Designing a minibinder against a flavin reductase family protein

The target was a flavin reductase family protein from Micrococcales, possibly a single domain of it.

Target sequence: MTRTTVDETAAIKAAFARFPSGVAAFSAMVDFTPEALVASSFTVGVSLEPPLVMFAVQNSSTTWPRLRQAARLGVSVLAEGQEAACLQLSSKTRDRFDGVAHSVTDSGAVLIDGAVLGFECEVVSEIPAGDHAIVVLEVKSTTVNHDSEPLIYHRASFRQLAA

Starting binder sequence: QLTEEEQEILARAREIAREAREESEELLDLDISDSFFFLFVPFTIATPTEGGIVEYEFAYDLKTNELSLYPRTV

A model of the two together, with the target as the first chain:
């Protein structure tokens, strides 16, 4: 029977898990194949002039080195009802785009159909931040799905905004 | 060397963790190496005592199935 006693790292992880977040997919065509990663660290409003957004990616990611080579990166803030797409796009074992409707822009950015928000972005900088890098992205275009509410992640669970 | 009270609190915590894992089985295929996608379920068990309320704080790791107790927050 597995038990773990207390350490400071466990307390920090538990506190971080209590922070409510949105869920965003980061996608582009790489060598004629769509690539994606999914993160709950995405935030808007890093800057308005120029318009900057950001997310944090683990240094251990094997997906990000492929995505970072793309001229443009698609960011899709996932909607309520897209829990299955979120899990598919982030799978360790499955084809991440199987059954996931998406669009490809002229620049090769990939946007997930049905998302609340879509951004076509360029990578501006990557800033070391411990075991992650903060990726700063400049927004080149926006799309809003007015009929959708965002998918929320909180305490290791997908949640909905109350009506 | 757990007291009977501590044993009961841990039994309750294990039941909460079991239910959380059952509800979250789909999350086990997530590739968490990509980002900030935490698979920790934090929870608190509060119990009354003669001196007031004692709070026990837990973090359950869905990936490893490990349950951790950490210091009571103020």
């Amino acid at each position: 029977m597995t038990r773990t006693t207390v350490d400071e790292t466990a307390a920090i992880k538990a506190a971080f898990a209590r922070f409510p977040s949105g869920v965003a997919a980061f996608s582009a065509m790489v060598d004629f194949t769509p690539e994606a990663l999914v993160a709950s660290s995405f935030t808007v409003g890093v800057s308005l002039e120029p318009p900057l957004v950001m997310f944090a990616v683990q240094n251990s990611s094997t997906t990000w080195p492929r995505l970072r080579q793309a001229a443009r990166l698609g960011v899709s803030v996932l909607a309520e009802g897209q829990e299955a797409a979120c899990l598919q796009l982030s799978s360790k074992t499955r084809d991440r785009f199987d059954g996931v409707a998406h669009s490809v822009t002229d620049s090769g950015a990939v946007l997930i159909d049905g998302a609340v928000l879509g951004f076509e972005c360029e990578v501006v900088s990557e800033i070391p931040a411990g075991d992650h890098a903060i990726v700063v992205l400049e927004v080149k275009s926006t799309t809003v799905n007015h009929d959708s509410e965002p998918l929320i992640y909180h305490r290791a669970s997908f949640r909905q905004l109350a009506a | 060397q757990l007291t009977e009270e501590e044993q009961e609190i841990l039994a309750r915590a294990r039941e909460i963790a079991r239910e959380a894992r059952e509800e979250s089985e789909e999350l086990l295929d997530l590739d968490i190496s990509d980002s900030f996608f935490f698979l920790f379920v934090p929870f608190t068990i509060a119990t009354p005592t003669e001196g007031g309320i004692v709070e026990y704080e837990f973090a359950y790791d869905l990936k490893t199935n490990e349950l951790s107790l950490y210091p009571r927050t103020v």

All structures and effects on binding described here were predicted by computer, and none was measured.

1. The replacement D31E was predicted to weaken binding relative to the starting design, which remained the current lead. In the binder's loop, D31 had formed a salt bridge with target R96, a backbone hydrogen bond with S90 and a contact with K92. The variant could not be placed reliably, so it is only an inference that glutamate, though equally charged, was too long.

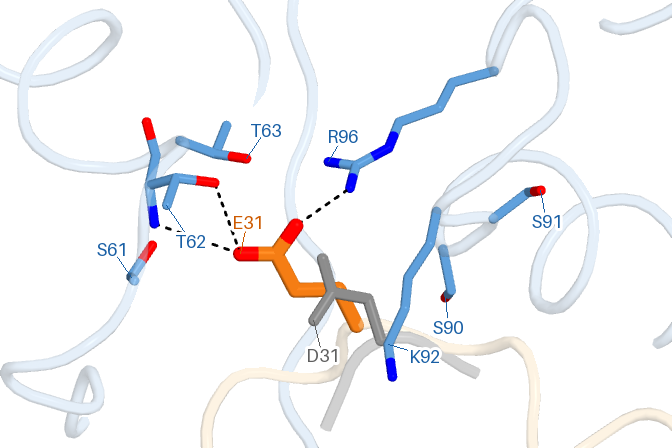
Binder replacement D31E near target S90, K92 and R96, with the old side chain gray, the new one orange and target residues blue. Here and below, any dashes link polar atoms that lie close in one sampled model; some don't hold up in repeat predictions, and the text doesn't count them.

2. Together, D29N and F38M were predicted to strengthen binding, and both were kept. In the binder's helix, N29 gave up aspartate's salt bridge to target R94 and hydrogen bonds to S91 and T93. In the loop, M38 still lay against target F16 and also reached A17. Flexible methionine may have fitted this nonpolar patch better, but neither replacement was tested alone.

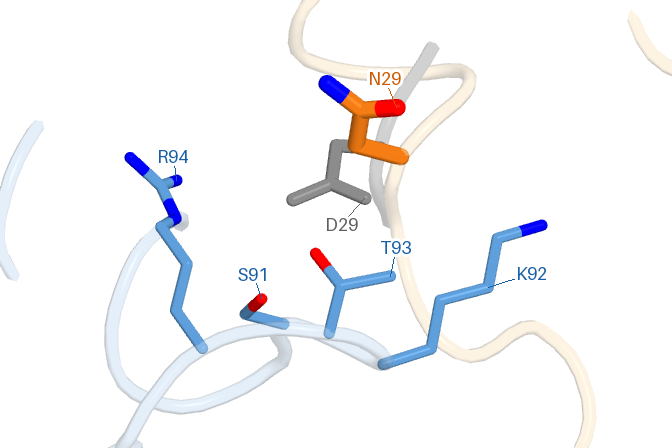
Binder replacement D29N beside target S91, K92, T93 and R94.

3. With S33A, binding was predicted to weaken. This loop residue left target S60 for L37 and V57, while binder D34 lost its hydrogen bonds to target S61 and T63 and its salt bridge to R96. Removing the hydroxyl apparently rearranged the loop in this variant, and the new contacts may not have repaid those losses.

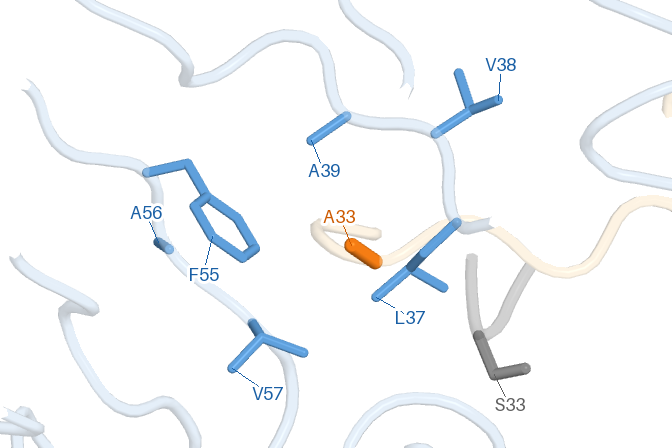
Binder replacement S33A near target L37, V38 and V57, with the old binder laid onto the new pose.

4. The variant carrying L39E and L62M was predicted to weaken binding greatly. Both loop leucines had only grazed the target, L39 at Y153 and A156, and L62 at A156. No dependable bound structure emerged, and such faint contacts did not explain so large a loss.

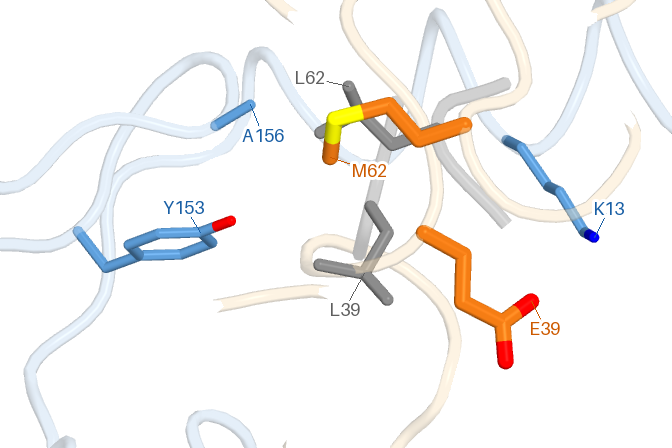
Binder replacements L39E and L62M with target K13, Y153 and A156.

5. P71E was predicted to strengthen binding and joined the current lead. Proline, in the binder's third strand, had made no lasting contact, whereas glutamate formed a salt bridge with target R3 and a hydrogen bond with T5. Backbone hydrogen bonds also appeared from binder Y70 to target V6 and D7, and from binder R72 to target T4. Proline lacks a backbone NH and often distorts strands, so its removal may have helped alongside the new charge.

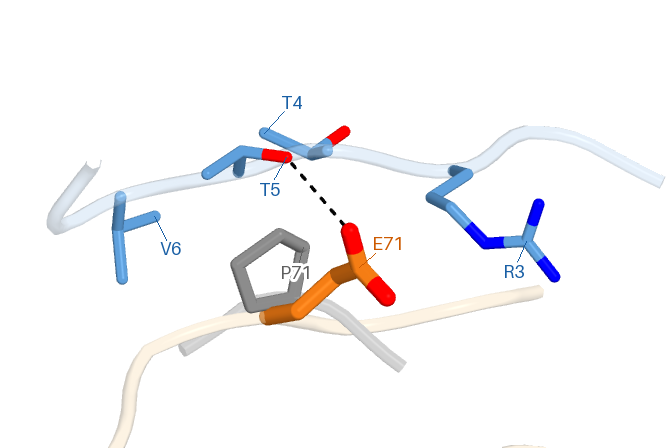
Binder replacement P71E alongside target R3, T4, T5 and V6.

6. Pairing S35V with L39A was predicted to weaken binding. In the binder's loop, V35 rested against target V38 but lacked serine's backbone hydrogen bond to Q58, and A39 lost leucine's light contacts. Binder F36 also lost its backbone pairing with target S40. Branched valine may have constrained the loop, although the two effects could not be separated.

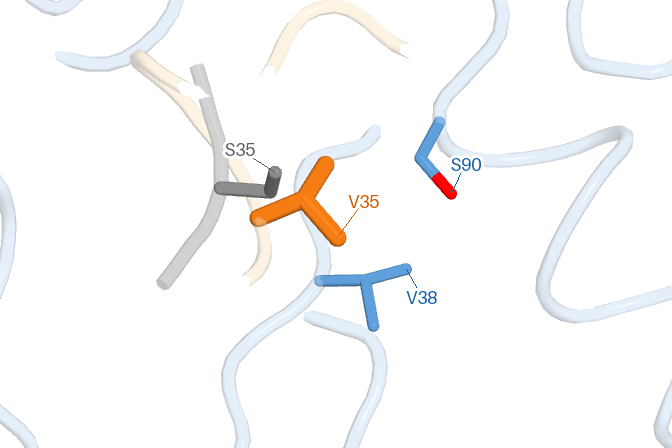
Binder replacement S35V with target V38 and S90.

7. The helix replacement L27E was predicted to weaken binding. Leucine had nestled against target Y153, A156 and F158, while glutamate held no stable contact, and neighboring binder E26 came away from target L87. A charged group was probably a poor match for this largely hydrophobic patch.

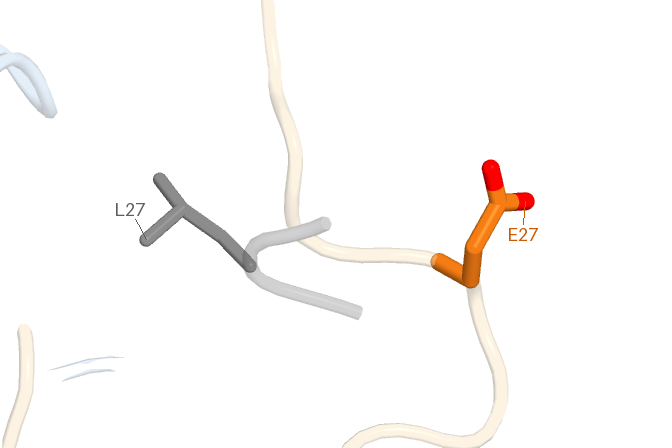
Binder replacement L27E, with the old binder laid onto the new pose.

8. F37I with V74S left predicted binding about the same, and neither was kept. In the loop, I37 retained contact with target V38 and Y153 but not V23 or S40, suggesting that a smaller hydrophobic residue could suffice. At the binder's end, position 74 bonded to target T2 through its backbone with either side chain.

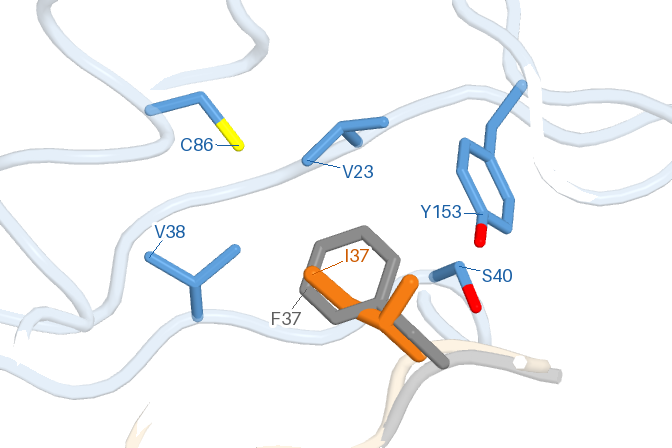
Binder replacement F37I among target V23, V38, S40 and Y153.

9. When N29Y and P42F were combined, binding was predicted to weaken sharply. Binder N29 had shared a backbone hydrogen bond with target K92, and P42, in the first strand, had sat against target A14, A17, R18 and R155. The variant's placement was uncertain. Phenylalanine may have been too bulky for proline's site, but the tyrosine could also have contributed.

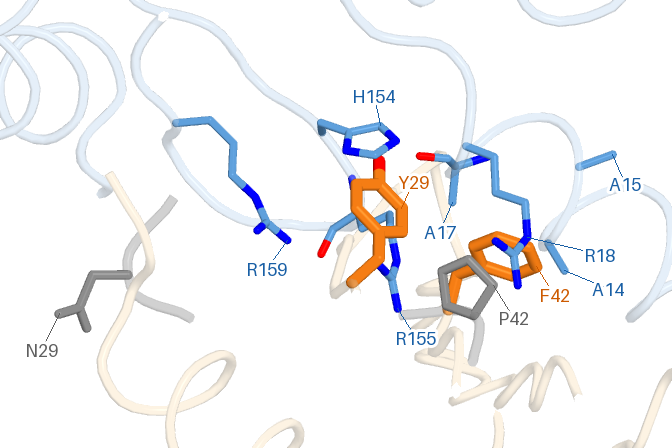
Binder replacements P42F and N29Y laid onto the earlier design's pose, with target A14, A17, R18 and R155.

10. E26I with P42S was predicted to weaken binding severely, and gave no trustworthy complex. In the helix, binder E26 had leaned on target L87. The failure of both pairs involving position 42 suggested that proline's compact, rigid ring mattered there, though each carried a second replacement.

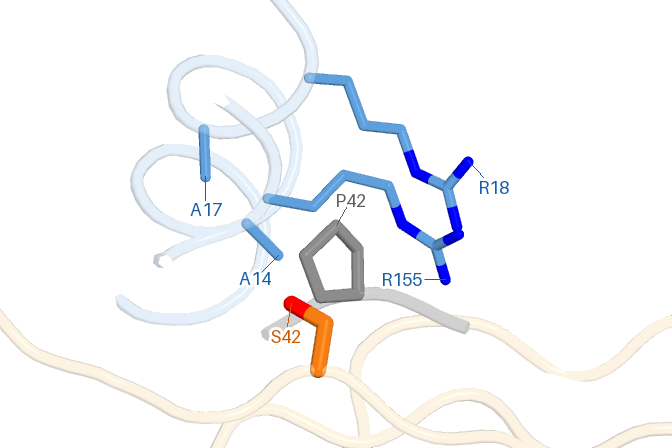
Binder replacement P42S facing target A14, A17, R18 and R155.

11. R72I was predicted to strengthen binding and was carried forward. Either residue made the same backbone hydrogen bond with target T4. Farther away, the loop traded contacts: binder D34, for example, let go of target T62 and engaged L37 and Q58. The local contacts offered no explanation, but isoleucine favors extended backbones and may have steadied the third strand.

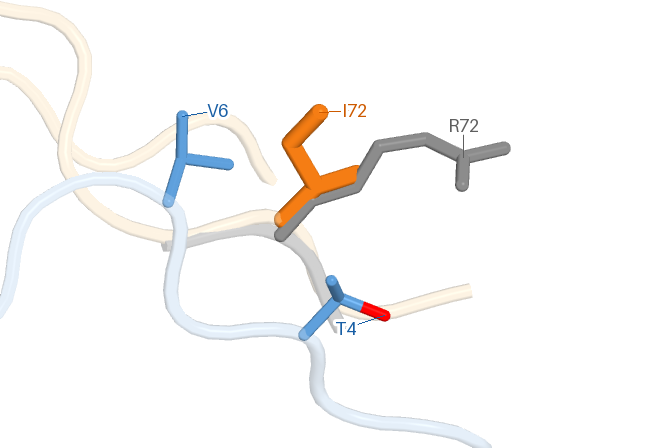
Binder replacement R72I next to target T4 and V6.

12. Making Y70W and E71D together was predicted to weaken binding. Binder W70 still covered target D7, A10, A11 and A14, but lacked tyrosine's hydrogen bond to R18 and backbone pairing with V6 and D7. Binder D71 kept the salt bridge to target R3 but lost the hydrogen bond to T5. Either the larger ring or the shorter acid could have spoiled the strand's fit.

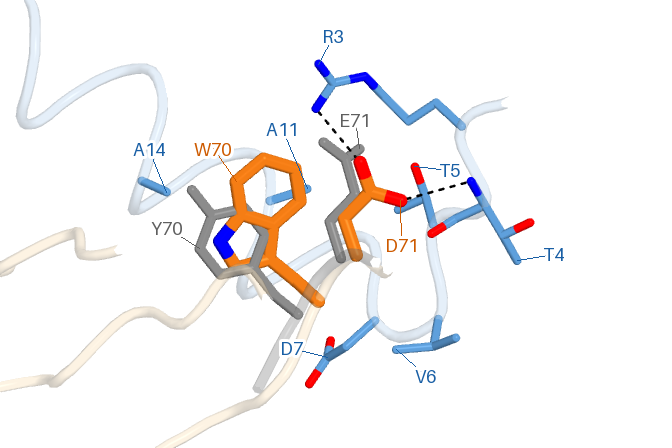
Binder replacements Y70W and E71D with target R3, T5, V6, D7, A11 and A14.

13. N29D and F40I were jointly predicted to strengthen binding, and this variant became the current lead. Binder N29 had by now only brushed the target, while the restored aspartate regained a hydrogen bond to target S91 and a salt bridge to R94. In the first strand, I40 kept contact with target K13 and exchanged A10 for A17. The charge, the altered packing or both may have helped.

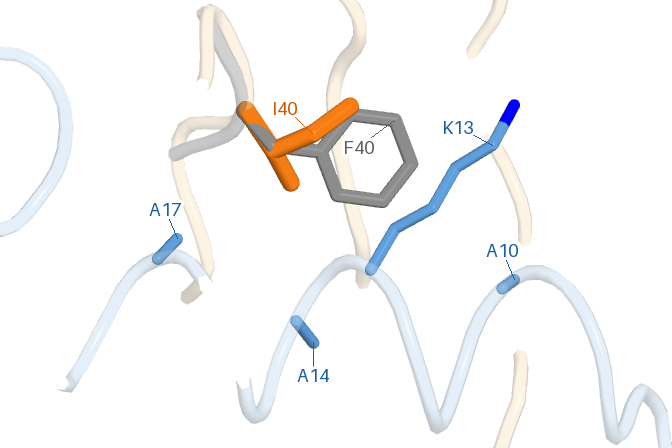
Binder replacement F40I against target A10, K13, A14 and A17.

14. I32F made little difference to predicted binding and was not retained. This loop position hydrogen-bonded to target Q58 through its backbone in both cases, which may explain its tolerance of a ring. Binder D34 lost its contacts with target L37 and Q58 as other loop bonds formed.

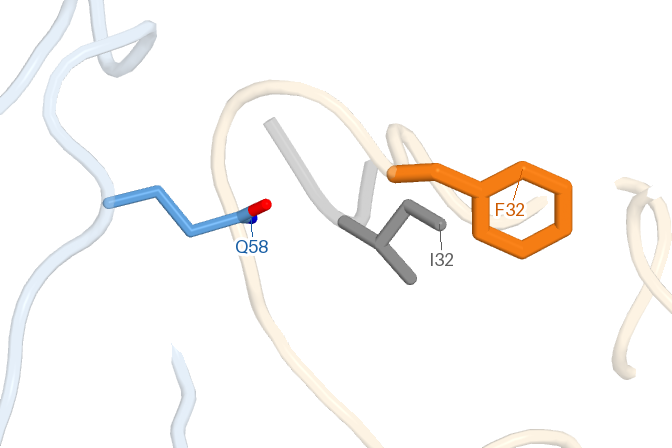
Binder replacement I32F beside target Q58.

15. Combining I32F with D34N was predicted to weaken binding. Binder N34 preserved the hydrogen bonds to target S61 and T63, but lost the salt bridge to R96 and the contacts with L37 and Q58. I32F alone had shed the L37 and Q58 contacts without evident cost, so the missing negative charge was the likeliest cause.

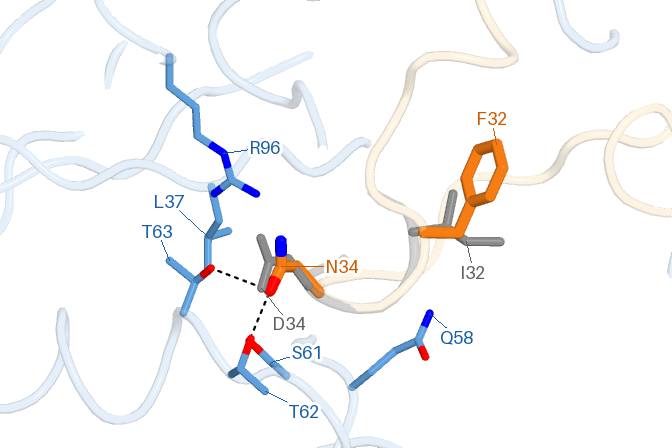
Binder replacements D34N and I32F with target L37, Q58, S61, T63 and R96.

16. For T73V, in the third strand, binding was predicted to weaken greatly. Valine kept threonine's contact with target M1 and added R3. Elsewhere, binder L27 parted from target A156, and binder D34 lost its backbone bond to target Q58 and its packing against S61. Nothing at position 73 itself accounted for the drop.

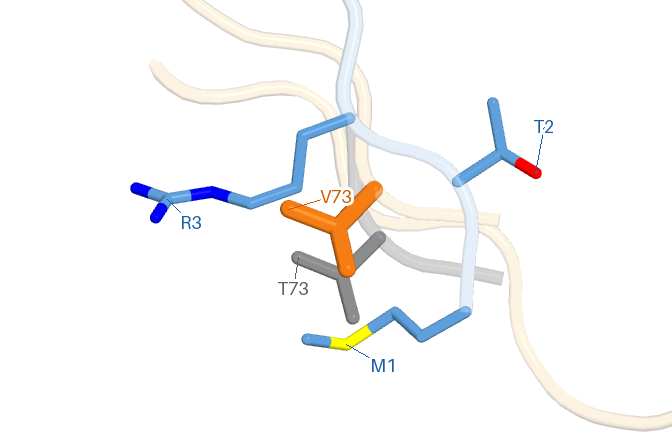
Binder replacement T73V near target M1, T2 and R3.

17. S33A and T73V together left predicted binding essentially unchanged, so the current lead stood. Binder A33 kept a backbone bond to target S61, V73 again touched target M1 and R3, and this time binder D34 held its salt bridge. Each replacement had been unfavorable alone, S33A in an earlier lead. The contacts did not reveal why the pair was tolerated, a reminder that effects need not add up.

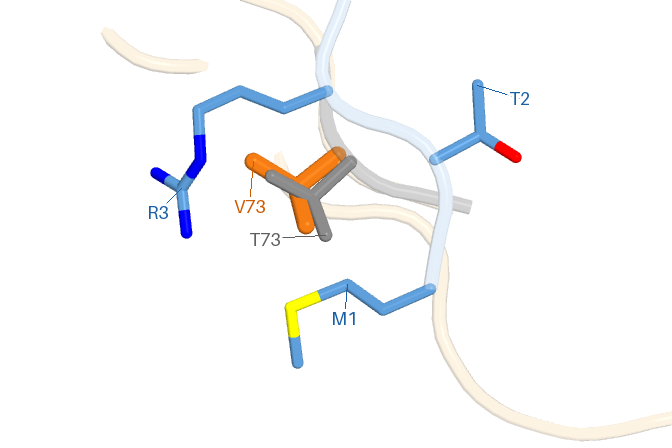
Binder replacement T73V with target M1, T2 and R3.

18. L30A was predicted to weaken binding. At the start of the binder's loop, leucine had pressed against target L87, which alanine scarcely reached. Binder F37 and M38 also lost contact with target A39 and K13, respectively. A lone methyl group was probably too small to maintain this hydrophobic contact.

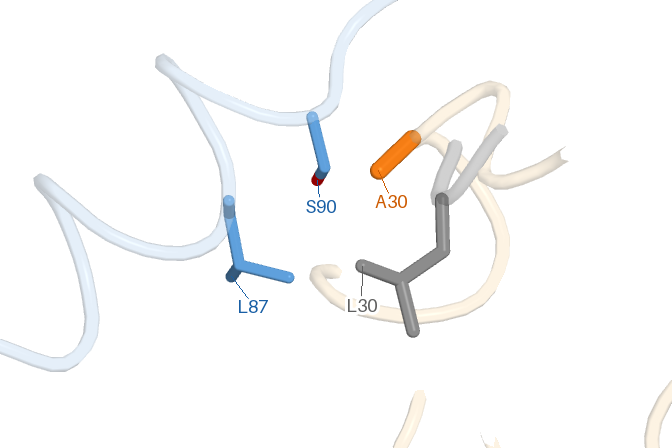
Binder replacement L30A near target L87 and S90.

The best design was variant 13, whose interface was modelled with confidence and whose predicted binding was far stronger than at the start. It carried F38M, F40I, P71E and R72I, with position 29 back to its original aspartate.

Final binder sequence: QLTEEEQEILARAREIAREAREESEELLDLDISDSFFMLIVPFTIATPTEGGIVEYEFAYDLKTNELSLYEITV

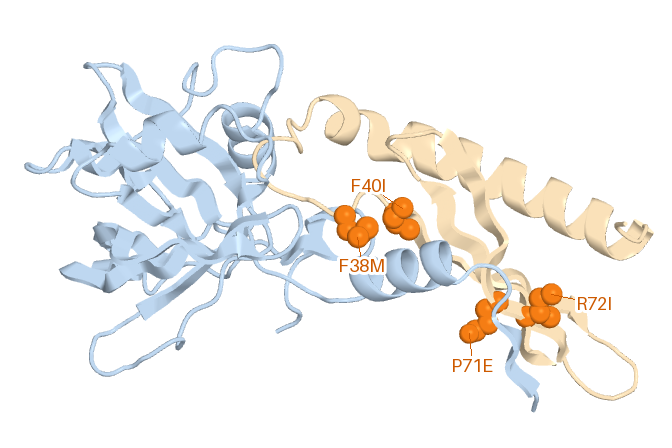
The whole final complex, with the target pale blue, the binder pale orange and side chains that differ from the start as orange spheres.

The predictions favored a binder with aspartates at 31 and 34 facing target R96. The best design also had D29 facing target R94, though its benefit was never isolated. Hydrophobic residues carried much of the remaining interface: leucine at binder 27 against target F158, leucine at 30 against target L87, and phenylalanine or perhaps isoleucine at 37 against target V38 and Y153. Binder M38, I40 and P42 covered the target helix around A17, with support only from paired replacements.

Along the target's N-terminal segment, the predictions favored a binder strand able to pair through its backbone, with tyrosine at 70, glutamate at 71 to meet target R3, threonine at 73 and isoleucine at 72. They argued against proline at binder 71, an acid at 27, alanine at 30, a longer acid at 31 and, probably, a neutral residue at 34. S33A and T73V were each disfavored alone, and every variant that altered binder L39 or P42 fared worse.